# Mutating a minibinder against a SnoaL-like protein

Our target was a SnoaL-like domain-containing protein from Flavobacteriia.

Target sequence: MRKIGFLFHVFFFCFATFAQNEKDVEALNLLMDKWHKDATQAKFEDYFGATTDGFIFYGTAPAEKWDKKSFQTFSKPYFDSLKTWRFTPTNRVWNFSKNGKTAWFDEDLQTWMLDCRGTGVCEKSHGVWKLSYYNLNVVIENEKIQEFIKLRKY

Starting binder: GLEDYDVEGLTWPEQNAIIQAEEDTIEELEKLIRNLKKGNEGGVHTKVIKILEKILKKKKEAEQ

Backbone model:
Amino acid sequence: MRKIGFLFHVFFFCFATFAQNEKDVEALNLLMDKWHKDATQAKFEDYFGATTDGFIFYGTAPAEKWDKKSFQTFSKPYFDSLKTWRFTPTNRVWNFSKNGKTAWFDEDLQTWMLDCRGTGVCEKSHGVWKLSYYNLNVVIENEKIQEFIKLRKY
Amino acid sequence: GLEDYDVEGLTWPEQNAIIQAEEDTIEELEKLIRNLKKGNEGGVHTKVIKILEKILKKKKEAEQ
């Protein structure tokens, strides 16, 4: 009786946690898909409204490190001109903190730079997920690394 | 393309804008240049503006 009851409680707890993570993954995928779409559609207020106050964006070059305010200021002319970008995400994978209020992810991106990887962190506050960190990286195939090294030396 | 311009030090959004500018209308490119000039605090957009102005000049000459 106790051993069977313990196994049922462990199984039910794992199942309920799994179901909550699936709901959060659905909400987080909607958040991130919309965030990229809002950039494509030049929706400045919606794009940044999806982010926390402490949002940080790292771009592809070493000096491209923006906090929210500096990224808003830098990017606003492109949004106002409808001259933004179209990043197409695929293969997004989520991981959750123990308390379930922090989620981190990676995604493949199709961009004008070709293959990139997006990596980010989202935070849940008052039942709402927002993006707190995004890192945009160009990815290089291993067999092309030597050619890439030559470019960096000159 | 980007290979026609000195893009050293330009961010990925600036390089994206240069690529798009080759296909932009004169009006679209003029709007972007005006907005970049309006937001040019500390000269952060000065280099991309100069490149876009060169592209704009070429477009206007081609329509003569």
């Amino acid at each position: 009786m106790r051993k069977i009851g313990f196994l049922f409680h462990v199984f039910f707890f794992c199942f309920a946690t799994f179901a909550q993570n699936e709901k959060d993954v659905e909400a987080l995928n909607l958040l991130m898909d919309k965030w990229h779409k809002d950039a494509t559609q030049a929706k400045f207020e919606d794009y940044f409204g999806a982010t926390t106050d402490g949002f940080i964006f790292y771009g592809t070059a070493p000096a491209e490190k923006w906090d929210k305010k500096s990224f808003q200021t830098f990017s606003k002319p492109y949004f106002d001109s409808l001259k933004t970008w179209r990043f197409t995400p695929t293969n997004r994978v989520w991981n959750f903190s123990k308390n379930g209020k922090t989620a981190w992810f990676d995604e493949d991106l199709q961009t004008w730079m070709l293959d990139c990887r997006g990596t980010g962190v989202c935070e849940k506050s008052h039942g709402v997920w927002k993006l707190s960190y995004y890192n945009l990286n160009v990815v290089i195939e291993n067999e092309k690394i030597q050619e890439f090294i030559k470019l960096r030396k000159y | 393309g980007l290979e026609d311009y000195d893009v050293e030090g330009l961010t990925w959004p600036e390089q994206n804008a240069i690529i798009q500018a080759e296909e932009d209308t004169i009006e679209e490119l003029e709007k972007l240049i005006r907005n970049l000039k309006k937001g040019n605090e500390g000269g952060v957009h000065t280099k991309v503006i100069k490149i876009l102005e060169k592209i704009l000049k070429k477009k206007k000459e081609a329509e003569q």

Every structure and binding outcome here was predicted by computation, and none was measured.

## Leu36 to Phe

We began with Leu36 to Phe, in the binder's second helix, and predicted affinity fell steeply. The leucine had rested against Pro77 and Tyr78 on a target helix, whereas the mutant could not be placed on the target with any confidence. Phenylalanine is also hydrophobic, but its broad, rigid ring may have been too much for this spot. The starting sequence remained our working design.

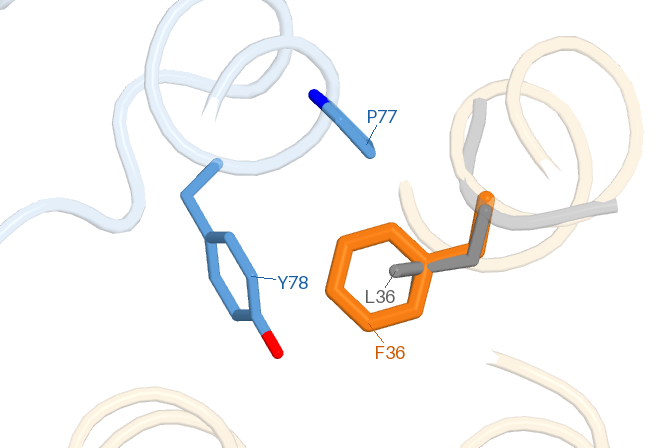
Leu36 to Phe near Pro77 and Tyr78, with the old side chain in gray, the new one in orange and target residues in blue. Throughout, dashed lines are the polar contacts of just the one model drawn; some don't hold up in repeat predictions, and the text doesn't count them.

## Glu14 to Phe

Next came Glu14 to Phe, in the first helix, which gave a large predicted loss. The glutamate had lain against the target's Phe74, so we might have expected a second aromatic ring to pair well there. Yet no reliable complex emerged, perhaps because the site had no room for the ring, and the mutation was dropped.

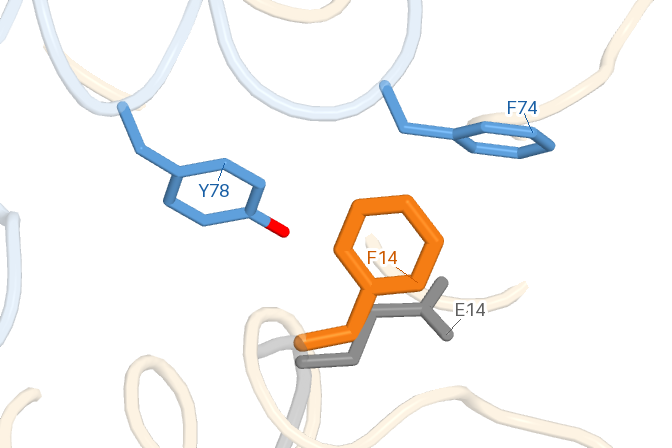
Glu14 to Phe, shown with the target's Phe74 and Tyr78.

## Glu14 to Trp, Gln20 to Met, Leu32 to Ile and Glu41 to Ala

This design combined Glu14 to Trp, Gln20 to Met, Leu32 to Ile and Glu41 to Ala, and it badly underperformed in silico. Its binding position was uncertain, so we had only the old contacts to reason from. Gln20 had hydrogen-bonded to the backbone of the target's Thr84, a role methionine is poorly suited to. Leu32 had touched the target's Tyr78, Ser81 and Lys83, while Glu41, in a loop, had only grazed Thr73. Another ring at position 14 was a natural suspect, but we could not separate the causes, and none of these mutations was kept.

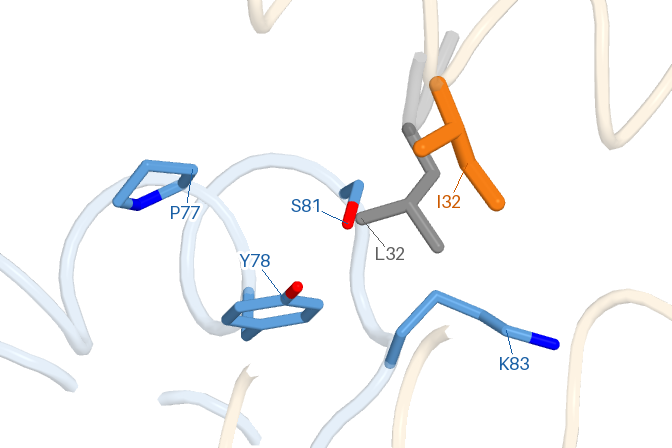
Leu32 to Ile beside the target's Pro77, Tyr78, Ser81 and Lys83.

## Asp24 to Glu

With Asp24 to Glu, in the loop between the first two helices, predicted affinity held steady. Both acids leaned against the target's Lys83 and formed a salt bridge with it. The flexible lysine apparently accommodated either length, and we stayed with aspartate.

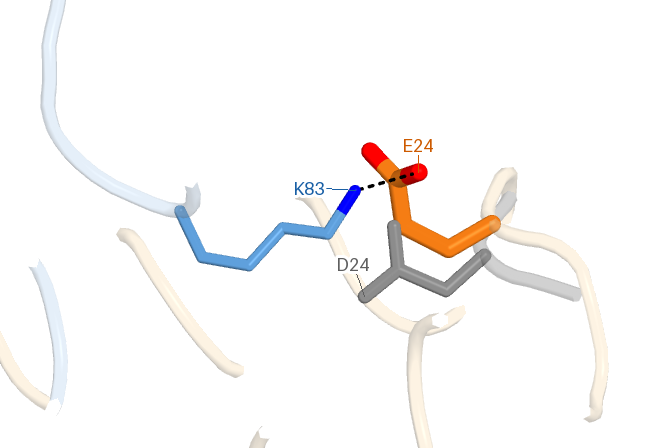
Asp24 to Glu next to the target's Lys83.

## Trp12 to Ala

Changing Trp12 to Ala, in the first helix, sent predicted affinity sharply down. The tryptophan had nestled among the target's Phe57, Glu64, Trp85, Phe87, Met113 and Leu136, with its backbone hydrogen-bonded to Glu64. The alanine design had no dependable placement. A methyl group would leave that largely hydrophobic pocket nearly empty, which suggested that Trp12 was an anchor. We kept it.

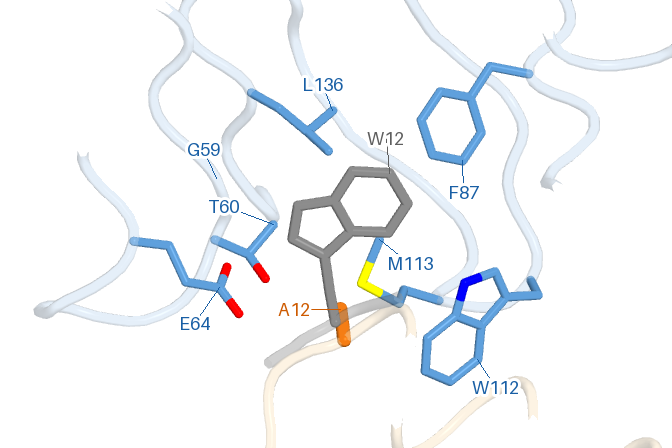
Trp12 to Ala among the target's Gly59, Thr60, Glu64, Phe87, Trp112, Met113 and Leu136.

## Glu28 to Gln

Glu28 to Gln, in the second helix, performed about like the working design in silico. The glutamate had formed a salt bridge with the target's Lys83, but the neutral glutamine made no lasting contact, and the binder's Asp24 also lost its packing against that lysine. The Glu28 bridge therefore seemed dispensable, though removing it offered no reason to switch.

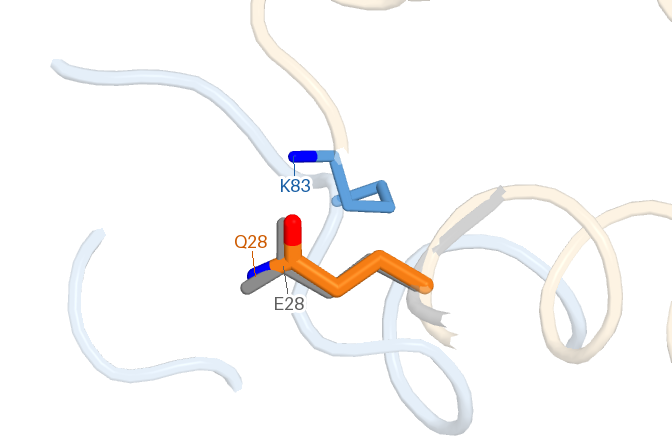
Glu28 to Gln, shown with the target's Lys83.

## Leu36 to Asp

Leu36 to Asp produced a large predicted loss and was set aside. Where leucine had covered the target's Pro77 and Tyr78, aspartate gave no trustworthy binding arrangement. Burying a charge against those rings would cost it favorable contacts with water. Together with the phenylalanine result, this suggested that the position needed both hydrophobicity and the right shape.

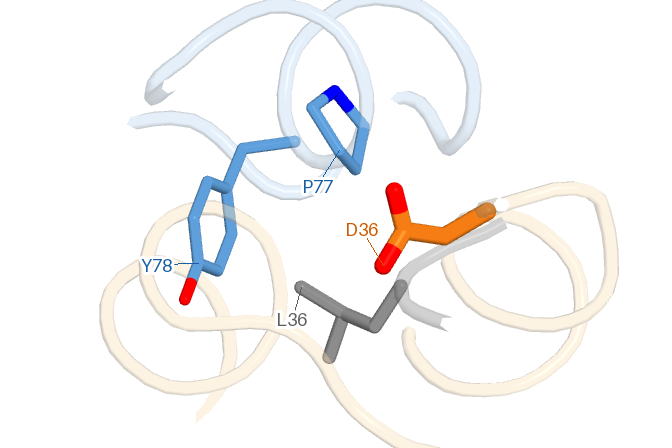
Leu36 to Asp, laid onto the earlier design's pose near the target's Pro77 and Tyr78.

## Glu14 to Asn, Ile19 to Glu, Gln20 to His and Leu36 to Tyr

When Glu14 to Asn, Ile19 to Glu, Gln20 to His and Leu36 to Tyr came together, predicted affinity fell a long way. The complex was too uncertain to show new contacts. On the target side, the original residues had met Phe74, Trp112, the Thr84 backbone and the Pro77–Tyr78 pair, respectively. Either a charge beside Trp112 or another ring at position 36 could have hurt, but no mutation was isolated, and the working design stood.

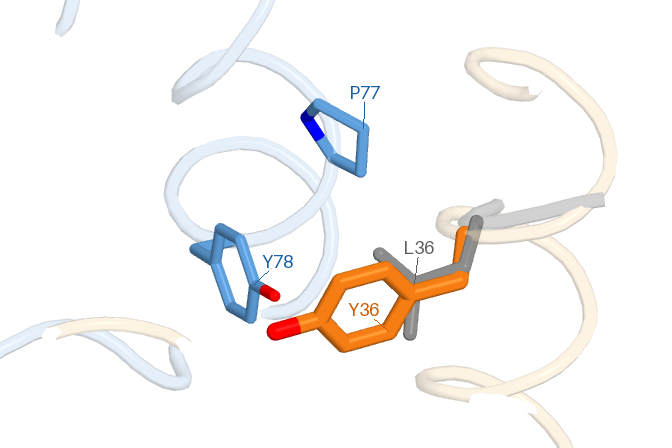
Leu36 to Tyr, laid onto the earlier design's pose beside the target's Pro77 and Tyr78.

## Gly39 to Ala

Gly39 to Ala, at the end of the second helix, outperformed the working design in silico. Glycine had made no consistent contact, while alanine's methyl group reached the target's Pro77. Alanine also favors a helix more than glycine does, so packing and local stability may both have helped. This became the working design.

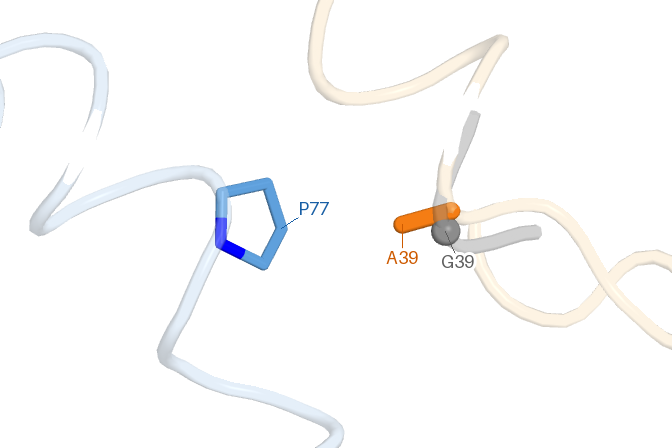
Gly39 to Ala next to the target's Pro77.

## Glu14 to Gln

On that background, Glu14 to Gln brought a predicted gain, and we carried it forward. Glutamine lay against the target's Phe74 much as glutamate had. Elsewhere, the binder's Pro13 reached the target's Trp85 and its His45 hydrogen-bonded to Tyr78, while Glu28 and Lys31 lost packing against the target's Lys83 and Ser81, respectively. A neutral side chain of the same size may have let the neighbors settle differently, although position 14's own contact did not explain the gain.

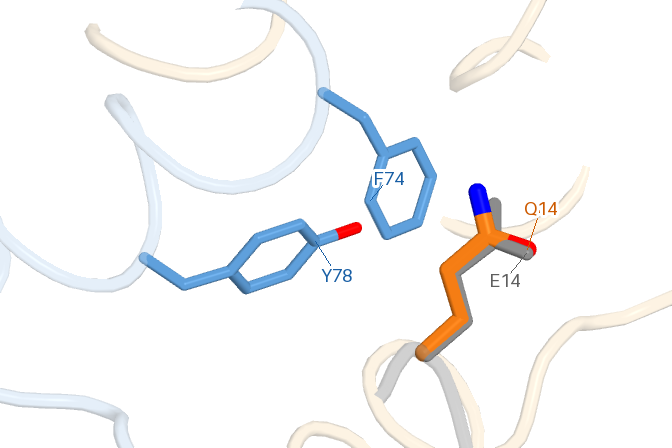
Glu14 to Gln beside the target's Phe74 and Tyr78.

## Pro13 to Met, Thr25 to Ser, Lys31 to Tyr and Lys54 to Glu

We then saw Pro13 to Met, Thr25 to Ser, Lys31 to Tyr and Lys54 to Glu together, and predicted affinity rose. Proline, in the first helix, had touched the target's Phe74 and Trp85. Methionine kept those partners and extended to Phe71, Ser75 and Tyr78, as a long, flexible side chain can among aromatic rings. In the second helix, Tyr31 settled against the target's Ser81, which lysine had only brushed. The binder's Trp12 traded packing on Glu64 for an added hydrogen bond to it, while positions 25 and 54 had no steady contact before or after.

Met13 was a plausible contributor, but the credit belonged to the set, and all four entered the working design.

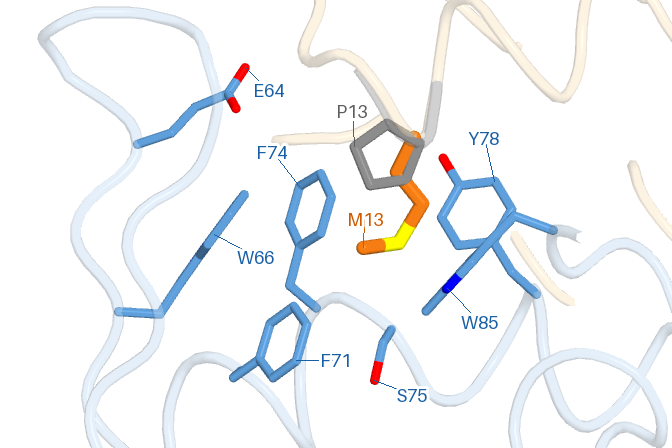
Pro13 to Met among the target's Glu64, Trp66, Phe71, Phe74, Ser75, Tyr78 and Trp85.

## Met13 to Ile, Glu28 to Gln, Leu32 to Tyr and Leu36 to Tyr

The combination of Met13 to Ile, Glu28 to Gln, Leu32 to Tyr and Leu36 to Tyr gave a heavy predicted loss and was discarded. Ile13 no longer reached the target's Ser75, Gln28 gave up the Lys83 salt bridge, and Tyr32 lost Tyr78. Tyr36 retained the target's Pro77 and Tyr78 and even added a hydrogen bond to Ser81. Elsewhere in the binder, Gln14 gained a hydrogen bond and Trp12 lost one.

So new contacts did not guarantee a better prediction. Glu28 to Gln had been harmless alone in an earlier background, which pointed tentatively toward the other mutations.

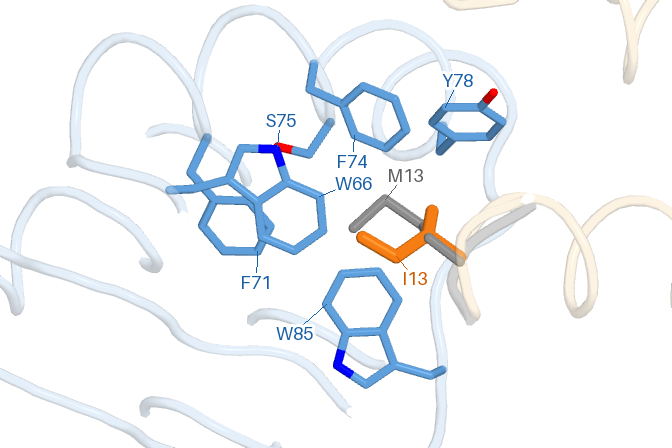
Met13 to Ile with the target's Trp66, Phe71, Phe74, Ser75, Tyr78 and Trp85.

## Ala17 to Lys

Ala17 to Lys, in the first helix, underperformed by a wide margin in silico. Alanine had sat against the target's Tyr78, and with lysine no convincing complex formed. The long side chain probably could not fit there, and its charge may also have been unwelcome near the target's Lys83. Alanine stayed.

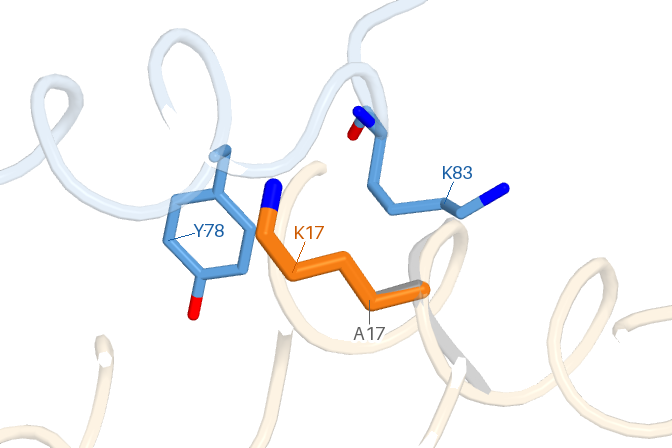
Ala17 to Lys, laid onto the earlier design's pose near the target's Tyr78 and Lys83.

## Ala39 to Ser

Predicted affinity was essentially unchanged by Ala39 to Ser. Serine preserved the contact with the target's Pro77, which the binder's His45 now touched as well. Since both alanine and serine reached where glycine had not, a small side chain seemed to be enough, polar or otherwise. We kept alanine.

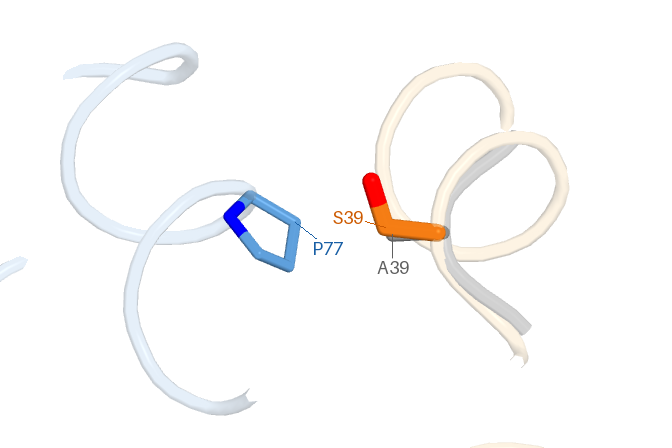
Ala39 to Ser beside the target's Pro77.

## Val44 to Thr

In the third helix, Val44 to Thr gave neither a predicted gain nor a loss. Threonine has nearly valine's shape and met the target's Phe74 just as valine had, so the hydroxyl appeared to be tolerated. The binder's Met13 exchanged its contact with the target's Tyr78 for one with Trp66. The working design retained valine.

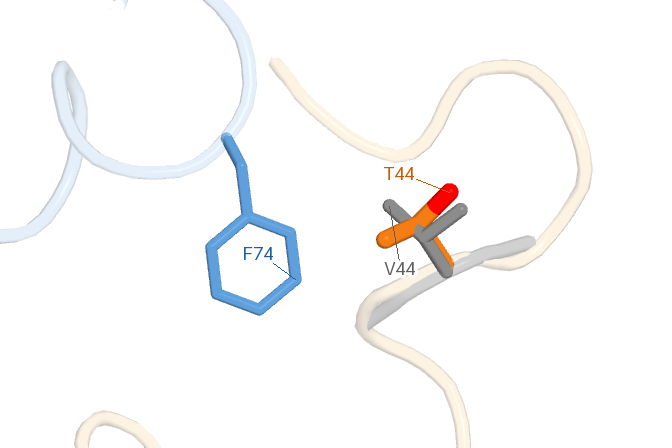
Val44 to Thr next to the target's Phe74.

## Ile19 to Asn, Gln20 to Asn, Asp24 to Glu and Glu28 to Arg

Predicted affinity fell with Ile19 to Asn, Gln20 to Asn, Asp24 to Glu and Glu28 to Arg, and this design was not kept. Asn19 only skimmed the target's Trp112, where isoleucine had packed, and the shorter Asn20 lost the hydrogen bond to the Thr84 backbone. Glu24 maintained its salt bridge to the target's Lys83, but Arg28 could form none and merely grazed Leu82. Several weakened contacts may have added up.

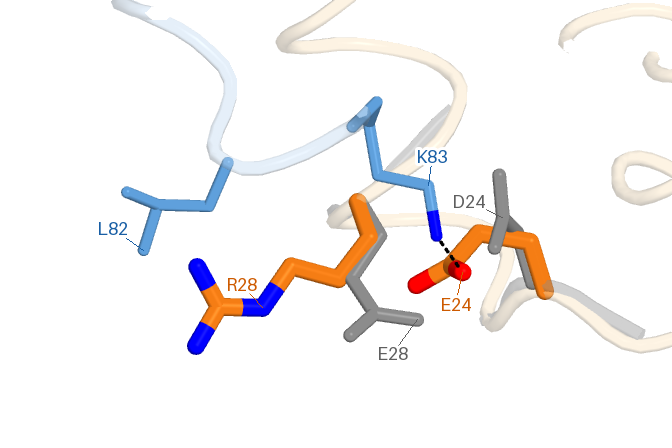
Asp24 to Glu and Glu28 to Arg near the target's Leu82 and Lys83.

## Gln14 to Glu

Reverting Gln14 to Glu left the design about level in silico. Contact with the target's Phe74 persisted, although the binder's His45 lost both its packing and its hydrogen bond with Tyr78. Glutamine's earlier advantage thus seemed to depend on the surrounding sequence, and that hydrogen bond did not look essential. Glutamine remained in the working design.

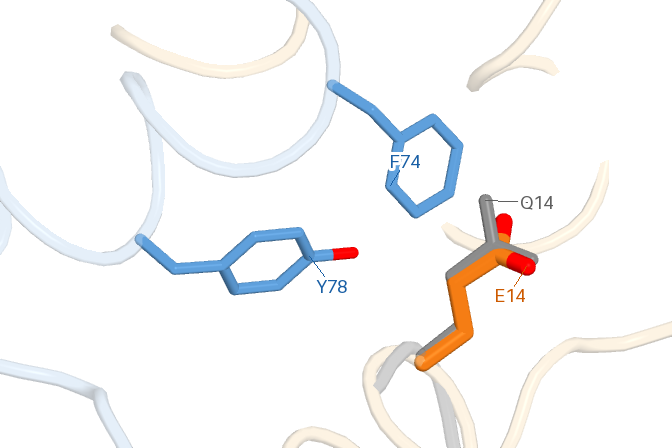
Gln14 to Glu, shown with the target's Phe74 and Tyr78.

## Met13 to Leu, Gln15 to Tyr, Tyr31 to Leu and Leu32 to Glu

A design with Met13 to Leu, Gln15 to Tyr, Tyr31 to Leu and Leu32 to Glu showed a large predicted loss and was dropped. Leu13 picked up the target's Trp66, but both it and Glu32 lost Tyr78. Tyr15 lay against the target's Trp112 as glutamine had, and Leu31 scarcely reached Ser81. Elsewhere, the binder's Trp12 gained Gly59 but lost Met113, Leu2 left Trp112, and the Glu28 salt bridge broke. Uncovering Tyr78 and placing a charge beside it was a plausible cause, though not one tested alone.

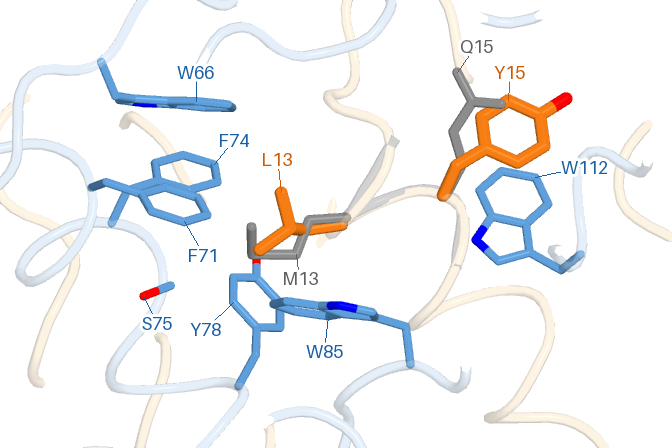
Met13 to Leu and Gln15 to Tyr with the target's Trp66, Phe71, Phe74, Ser75, Tyr78, Trp85 and Trp112.

## The resulting binder

The best design overall carried Pro13 to Met, Glu14 to Gln, Thr25 to Ser, Lys31 to Tyr, Gly39 to Ala and Lys54 to Glu. It far outperformed the starting binder in silico, with a confidently modelled interface.

Final sequence: GLEDYDVEGLTWMQQNAIIQAEEDSIEELEYLIRNLKKANEGGVHTKVIKILEEILKKKKEAEQ

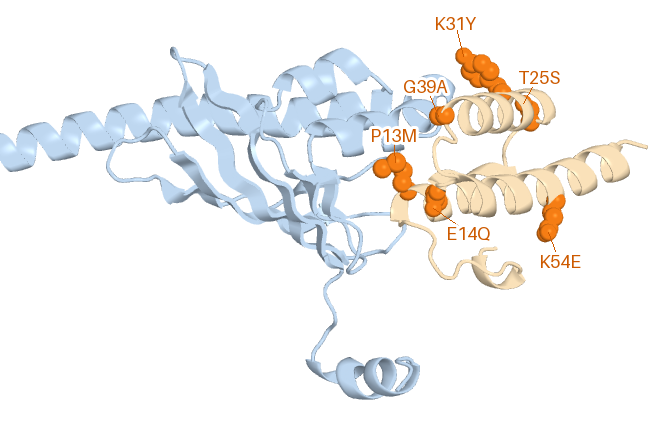
The whole final complex, with the target in pale blue, the binder in pale orange and side chains that differ from the start as orange spheres.

## What this target wants

Above all, the predictions favored well-fitted packing on the target's aromatic surface. The binder's Trp12 filled the pocket lined by Phe57, Trp85, Phe87, Met113 and Leu136. Around the target's Phe74, Pro77 and Tyr78, the preferred binder residues were a small alanine at 17, leucine at 36, alanine or serine at 39, and glutamine or glutamate at 14. Valine and threonine served equally at 44.

The predictions also favored designs with flexible methionine at 13, hydrophobic Leu32 on Tyr78, Ile19 on Trp112 and a Gln20 long enough to reach the Thr84 backbone, although that evidence came only from combined mutations. Near the target's Lys83 they were more forgiving, accepting either acid at binder position 24 or a neutral glutamine at 28.

What they disfavored was shrinking Trp12 to alanine, putting aromatic rings at 14 or 36, and forcing a charged side chain against Tyr78 from position 17 or 36.